Student: A histidine stands on one of the target's helices, about a turn beyond a pair of glycines. How does a minibinder fit around it? The target is a bacterial PD-(D/E)XK nuclease domain-containing protein.

Target sequence: MPLTGTQYANLIASYVVHNFGHRGITVYREVYLGKTIIGKNRRLDILILEEQTRVAMGLECKYQDTAGTADEKIPYALADMEQLDMPVCLVYAGKGWSGGILHMLRASPLAAYCEPDGDSLAPSDQTRELDAALAMTFKWWDLVVRGKSPFTIGKKA

Starting binder: FRELLREVESGPPDREIALRFFKRMRKEFRSTPMRDPEIKKDFEKIFDMLERMYKEADNEKGVKLFILALKMLLRALVRVEDEEAAEAAEENQ

The two are predicted to dock like this:
């Protein structure tokens, strides 16, 4: 079933709370950050705040299951996010993105694909890009090294 | 496209220089053969979007945003060019 933009943003917020809420973060929806460089109101879909350090990360959520007008907003969103003075990520999913827009998203370090399962909210290959972005931003190094053994001198091959 | 990307990263141009850069970039794109013909169609739509962004830029900050968007389009073009070169090299092994 296709999601609305609001439903997708709620899915991403739920995913973050479910999987990372125990790490001392709080998730806020629809947070005003003043104006964009061209004077339009900038409202983040999601703000994630780590309570002890006060590090924050903003998420903009874009979902397009069929061709639509969201394509035209991607170059602007990426450019605006590049000049922000805080960690941000454009989180996207859906099958409706044009090939050119997908090339821009894949080439951008500010974009992450994420499509959680709505029932389980379980981490998967469809959420790994967002998980990595969160881990790098909030310094959850245990997630970055998950599945790796510490290097030891003289380790047998 | 790498040379163009290096040029845009070296400093912010004014409005007139940004438009000339956009036109050079679009001309180079149109003259560049691509293995996948859908790439030409897809990126022409992006160039149309950026042209609209330029026309709507009415101050220095809007021009800066246009230049940032040009940089991002160039990154995507470099990525596509690299992918096509890699595919061609594998086929000619």
């Amino acid at each position: 079933m296709p999601l609305t933009g609001t439903q997708y943003a709620n899915l991403i917020a739920s995913y973050v709370v479910h999987n990372f809420g125990h790490r001392g973060i709080t998730v806020y929806r629809e947070v005003y950050l003043g104006k964009t460089i061209i004077g339009k109101n900038r409202r983040l879909d999601i703000l994630i705040l780590e309570e002890q350090t006060r590090v924050a990360m903003g998420l903009e959520c874009k979902y397009q299951d069929t061709a639509g007008t969201a394509d035209e907003k991607i170059p602007y969103a990426l450019a605006d996010m590049e000049q922000l003075d805080m960690p941000v990520c454009l989180v996207y999913a859906g099958k409706g993105w044009s090939g050119g827009i997908l090339h821009m998203l894949r080439a951008s370090p500010l974009a992450a694909y994420c499509e959680p399962d709505g029932d389980s909210l379980a981490p998967s290959d469809q959420t790994r890009e967002l998980d990595a972005a969160l881990a790098m931003t909030f310094k959850w190094w245990d997630l970055v090294v998950r599945g790796k053994s510490p290097f030891t001198i003289g380790k047998k091959a | 496209f790498r040379e163009l990307l290096r040029e845009v990263e070296s400093g912010p141009p004014d409005r007139e220089i940004a438009l000339r850069f956009f036109k050079r970039m679009r001309k180079e794109f149109r003259s560049t053969p691509m293995r996948d013909p859908e790439i030409k169609k897809d990126f022409e739509k992006i160039f149309d979007m950026l042209e609209r962004m330029y026309k709507e830029a009415d101050n220095e900050k809007g021009v800066k945003l246009f230049i940032l968007a040009l940089k991002m389009l160039l990154r995507a073009l470099v990525r596509v060019e690299d992918e096509e070169a890699a595919e061609a090299a594998e086929e000619n092994q």

Tutor: That is the target's H103, met by binder F43 on helix 3 and by A76 and V80 on helix 4. These binder helices also cover the target from D71 to Q83 and reach its loop at I37. The structures and binding effects, however plausible, are computed rather than measured. Each step edits the reference, meaning the best binder so far.

Student: What does I39L do? On helix 3, I39 has no consistent contact with the target.

Tutor: It is predicted to improve binding greatly and becomes the reference. L39 rests against target G99 and H103, while binder D42 trades packing on G99 for S98 and hydrogen-bonds to the backbone of G99 and G100. Leucine branches farther from its backbone, which may help it reach this surface.

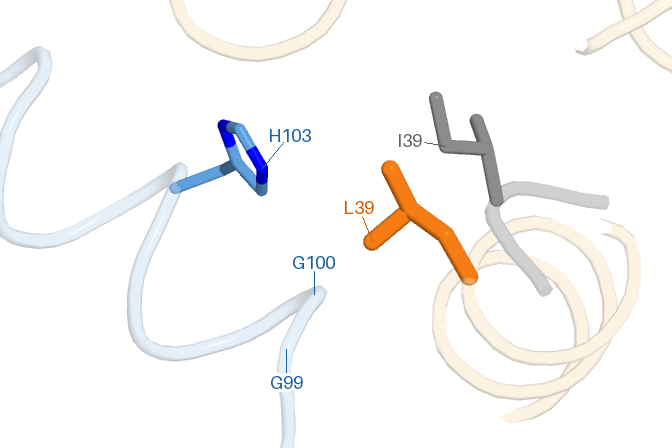
I39L beside target G99, G100 and H103, with the old side chain gray, the new one orange and target residues blue. In every panel, a dashed line is a polar contact in that particular model; the discussion ignores those that don't recur across predictions.

Student: And I46V? Also on helix 3, I46 lies against target G100, I101 and M104.

Tutor: Predicted binding is about the same, so I46 stays. Valine keeps G100 and I101 but loses M104, and binder D42 loses its bond to G100. The extra methyl group seems dispensable.

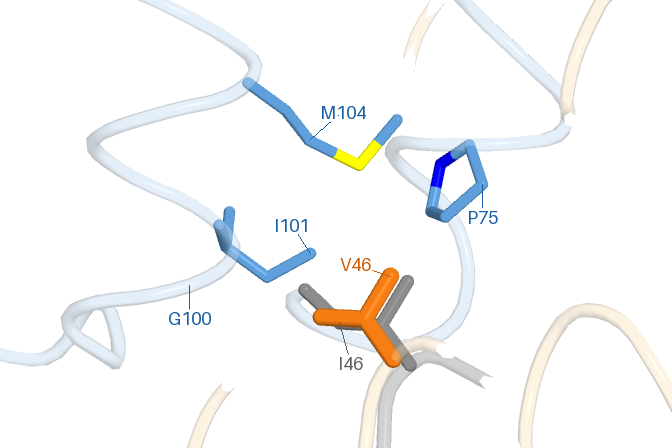
I46V with target P75, G100, I101 and M104.

Student: On helix 4, R79 leans on target R106 and A107. How does R79L fare?

Tutor: It is a better predicted binder and is carried forward. Leucine keeps those partners and adds target H103, and binder E83 forms a salt bridge with R106. Removing a positive charge beside the target's arginine probably eases repulsion while preserving nonpolar contact.

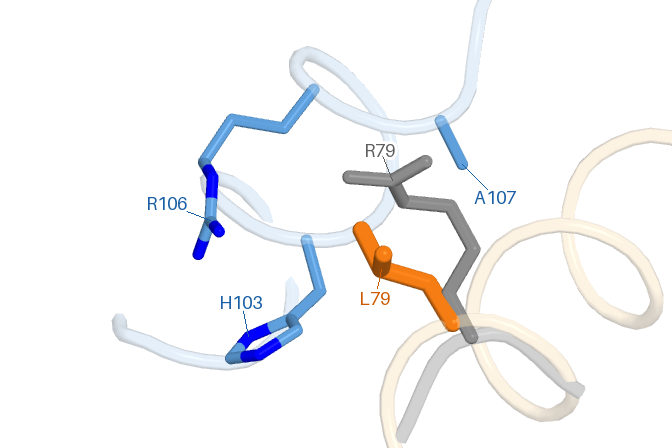
R79L with target H103, R106 and A107.

Student: What about D58K, at a loop residue with no lasting target contact?

Tutor: It is level by the score and is not kept. Lysine finds no partner either, so the charge reversal is probably too remote to matter.

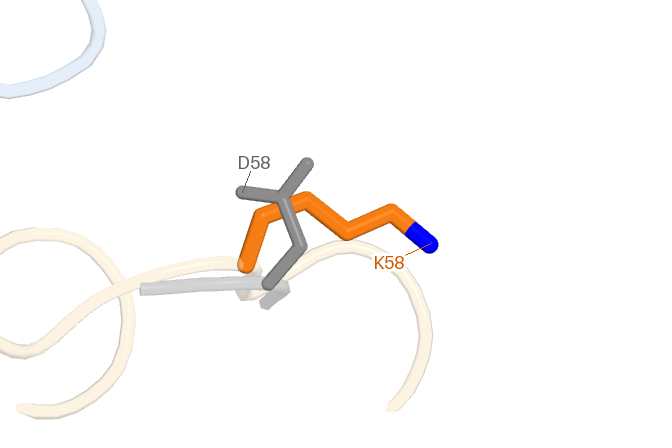
D58K, with no target residue near enough to draw.

Student: L68, on helix 4, touches target A79, E82 and Q83. What follows from L68P?

Tutor: It is predicted to impair binding, and leucine stays. Proline reaches only A79. Binder M72 picks up that alanine too, but L50 leaves target P75 and R75 loses its salt bridge to target E82. Proline lacks the amide hydrogen a helix uses, so it may distort helix 4.

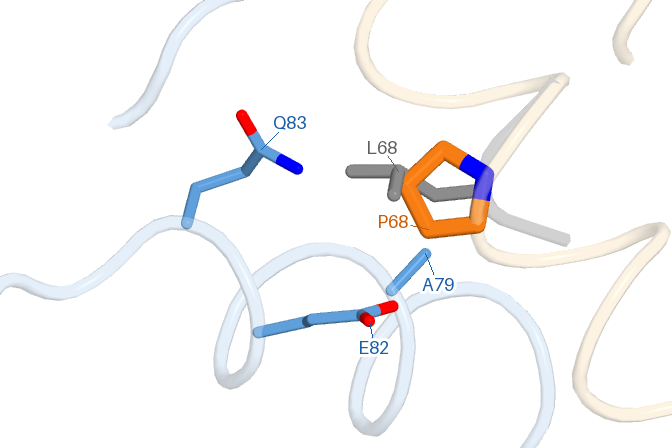
L68P with target A79, E82 and Q83.

Student: And L68K, replacing the same leucine?

Tutor: It is less likely to bind, by the model, and is set aside. Lysine contacts target A79 and Q83 but not E82, and binder R75 again loses its bridge. A long, charged side chain may be awkward to accommodate here, even near a glutamate.

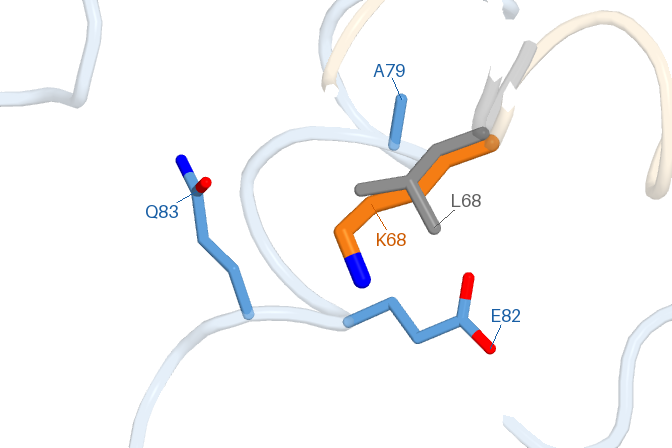
L68K with target A79, E82 and Q83.

Student: E38, on helix 3, makes no regular contact with the target. What does E38Q change?

Tutor: Predicted binding hardly moves, and the reference stands. Glutamine also stays off the target, suggesting that this charge matters little.

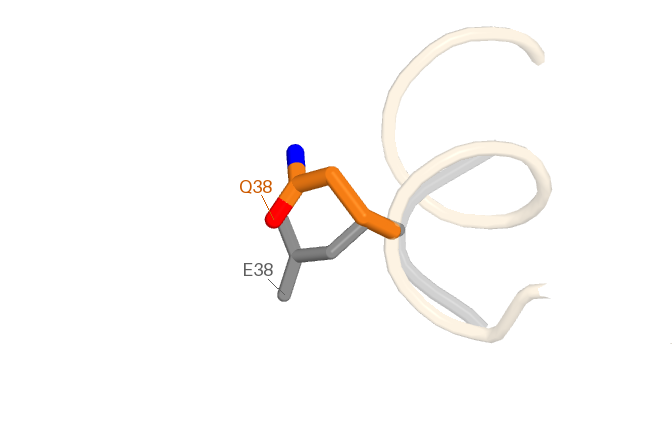
E38Q, with no target residue within drawing range.

Student: V80, on helix 4, sits against target H103. How about V80T?

Tutor: It is predicted to diminish binding, so valine remains. Threonine only grazes H103. The shapes are similar, so the likely cost is putting a hydroxyl where the ring favors a methyl group.

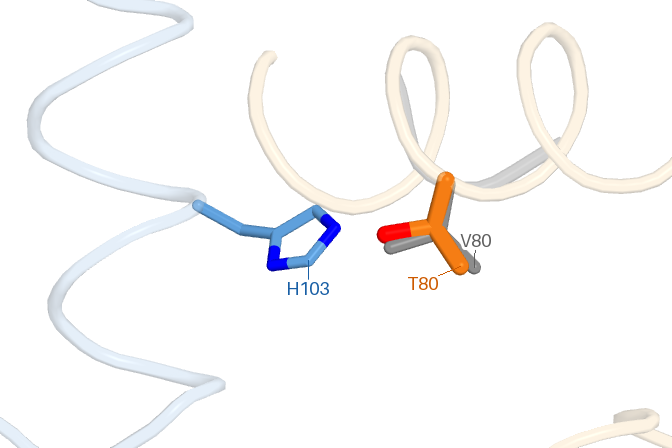
V80T beside target H103.

Student: M72, on the same helix, contacts target L78 and E82. What happens with M72A?

Tutor: It is superior by the score and becomes the reference. Alanine retains L78 and gives up E82, while binder R75 now reaches target P109. A smaller side chain perhaps lets helix 4 settle more comfortably.

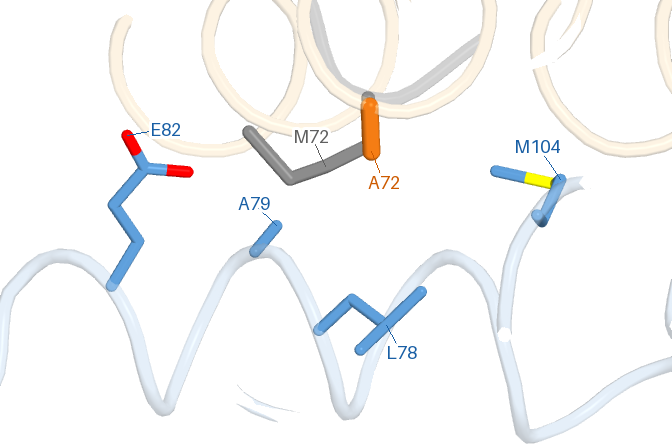
M72A with target L78, A79, E82 and M104.

Student: A turn along, A76 meets target H103 and M104. What about A76F?

Tutor: It is a far poorer predicted binder, and alanine stays. The model cannot place this variant reliably, so its contacts are unknown. The ring probably has no room where the helices approach so closely.

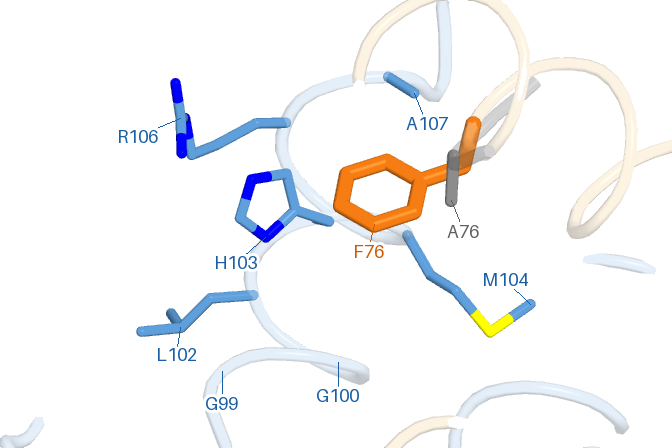
A76F laid onto the reference's pose, with target residues including G100, H103, M104 and A107.

Student: Early in helix 4, K61 touches the target's loop at I37. What does K61E do?

Tutor: It is about as likely to bind, by the model, and is not adopted. Glutamate touches I37 as well, so the contact seems indifferent to the sign of the charge.

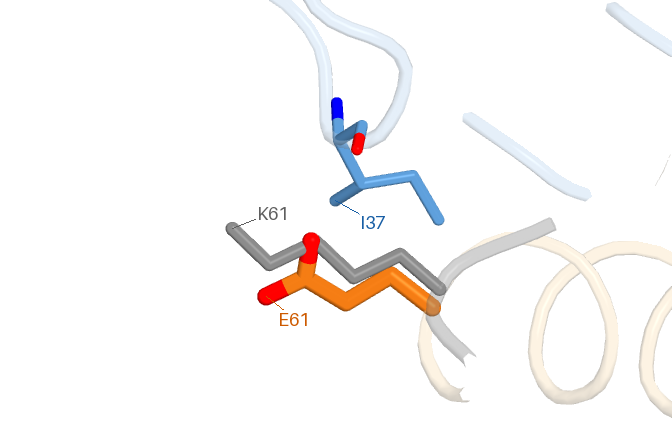
K61E beside target I37.

Student: Back at L68, against target A79, E82 and Q83, how does L68N compare?

Tutor: It is a comparable predicted binder, so leucine is retained. Asparagine contacts A79 and E82 and hydrogen-bonds to the A79 backbone, while binder K64 takes up Q83. Contacts with target I38, D71 and, from binder L50, P75 drop away. The new bond may offset these losses without lysine's charge or proline's strain, though the reference now also carries A72.

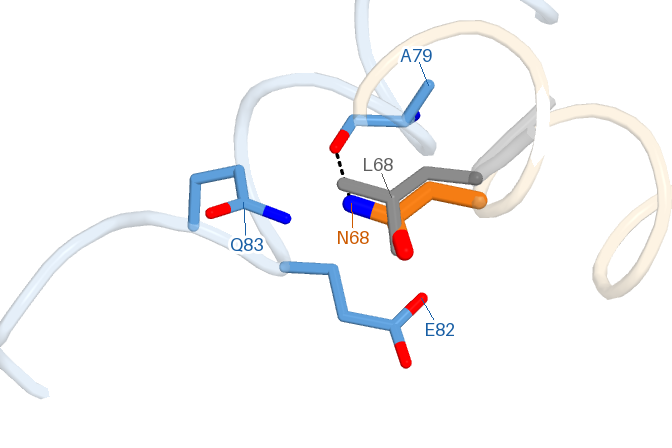
L68N with target A79, E82 and Q83.

Student: M49, on helix 3, spans target D71, E72 and P75. And M49Y?

Tutor: Predicted binding is essentially unchanged, and methionine stays. Tyrosine keeps D71 and E72 but loses P75, while binder R52 gains a salt bridge to E72. These changes may cancel out.

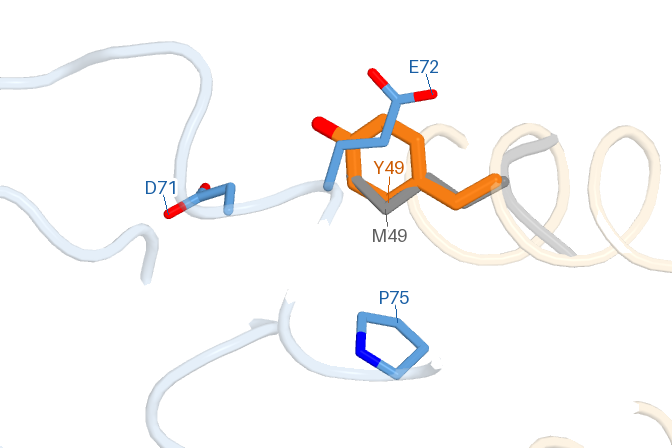
M49Y with target D71, E72 and P75.

Student: R75, on helix 4, has a salt bridge to target E82 and touches P109. What comes of R75L?

Tutor: It roughly ties by the score, leaving the reference in place. Leucine cannot form the bridge and only brushes target A107 and P109, so this bridge appears to be optional.

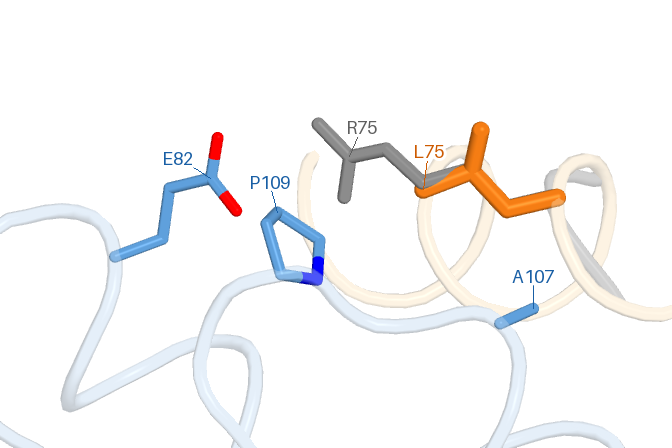
R75L with target E82, A107 and P109.

Student: What about I46T, at the isoleucine covering target G100, I101 and M104?

Tutor: It makes little difference to predicted binding and is not kept. Threonine merely skims those residues, and nearby contacts shift, with binder M49 moving from target P75 to I101 and binder M53 taking up P75. As with valine, the position seems to tolerate a smaller side chain.

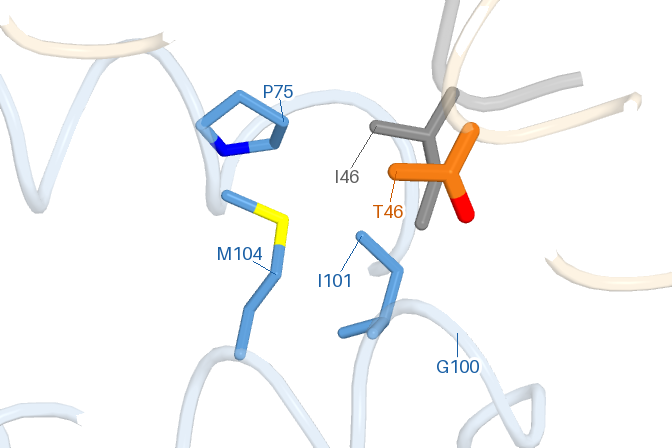
I46T with target P75, G100, I101 and M104.

Student: And R75P, replacing the arginine that meets target E82 and P109?

Tutor: It is predicted to impair binding severely, so arginine stays. Proline makes only faint contact with target A107, and binder M49, L50 and L65 lose target D71, P75 and I38, respectively. Since leucine is tolerated without the salt bridge, a distorted helix is the likelier cause.

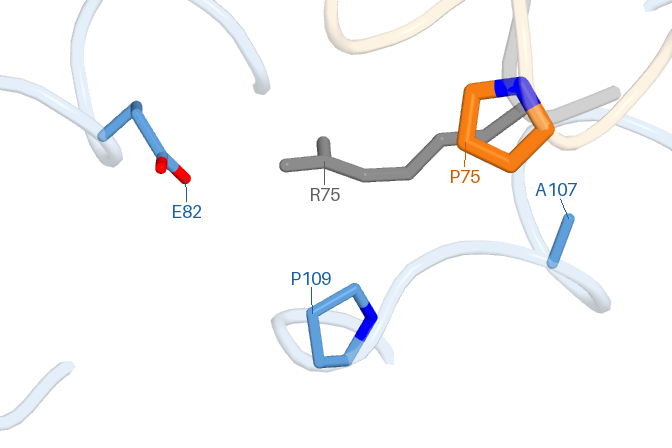
R75P with target E82, A107 and P109.

Student: How does K61L fare, at the lysine beside target I37?

Tutor: Predicted binding holds about steady, and lysine remains. Leucine still meets I37, while binder L65 loses target I38. A more hydrophobic residue apparently adds nothing at this edge.

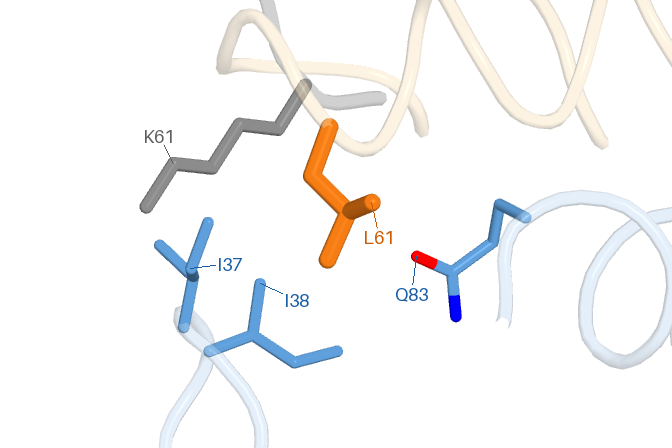
K61L with target I37, I38 and Q83.

Student: Which design is best overall?

Tutor: The one carrying I39L, R79L and M72A, a far better predicted binder than the start, with a confidently modelled interface.

Final binder: FRELLREVESGPPDREIALRFFKRMRKEFRSTPMRDPELKKDFEKIFDMLERMYKEADNEKGVKLFILALKALLRALVLVEDEEAAEAAEENQ

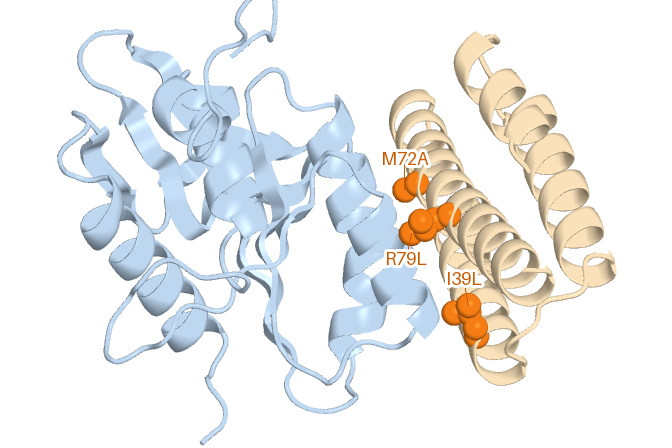
The final complex, with the target pale blue, the binder pale orange and side chains that differ from the start as orange spheres.

Student: So what does this target want from a binder?

Tutor: The predictions favor nonpolar side chains around target H103: leucine at binder positions 39 and 79, and valine at 80. They also favor alanine at 72 and 76, where space appears limited. In the final model, binder F43 adds to the packing on H103, D42 bonds to the backbone of the target's glycines, E83 engages target H103 and R106, and L65 spreads from target I37 to Y76 and D80, although no edit tests those residues.

Binder positions 38, 46, 49, 58 and 61 tolerate the replacements tried, while 68 accepts leucine or asparagine and 75 arginine or leucine. The predictions argue against proline at 68 or 75, lysine at 68, arginine at 79, a bulky ring at 76 and a hydroxyl at 80.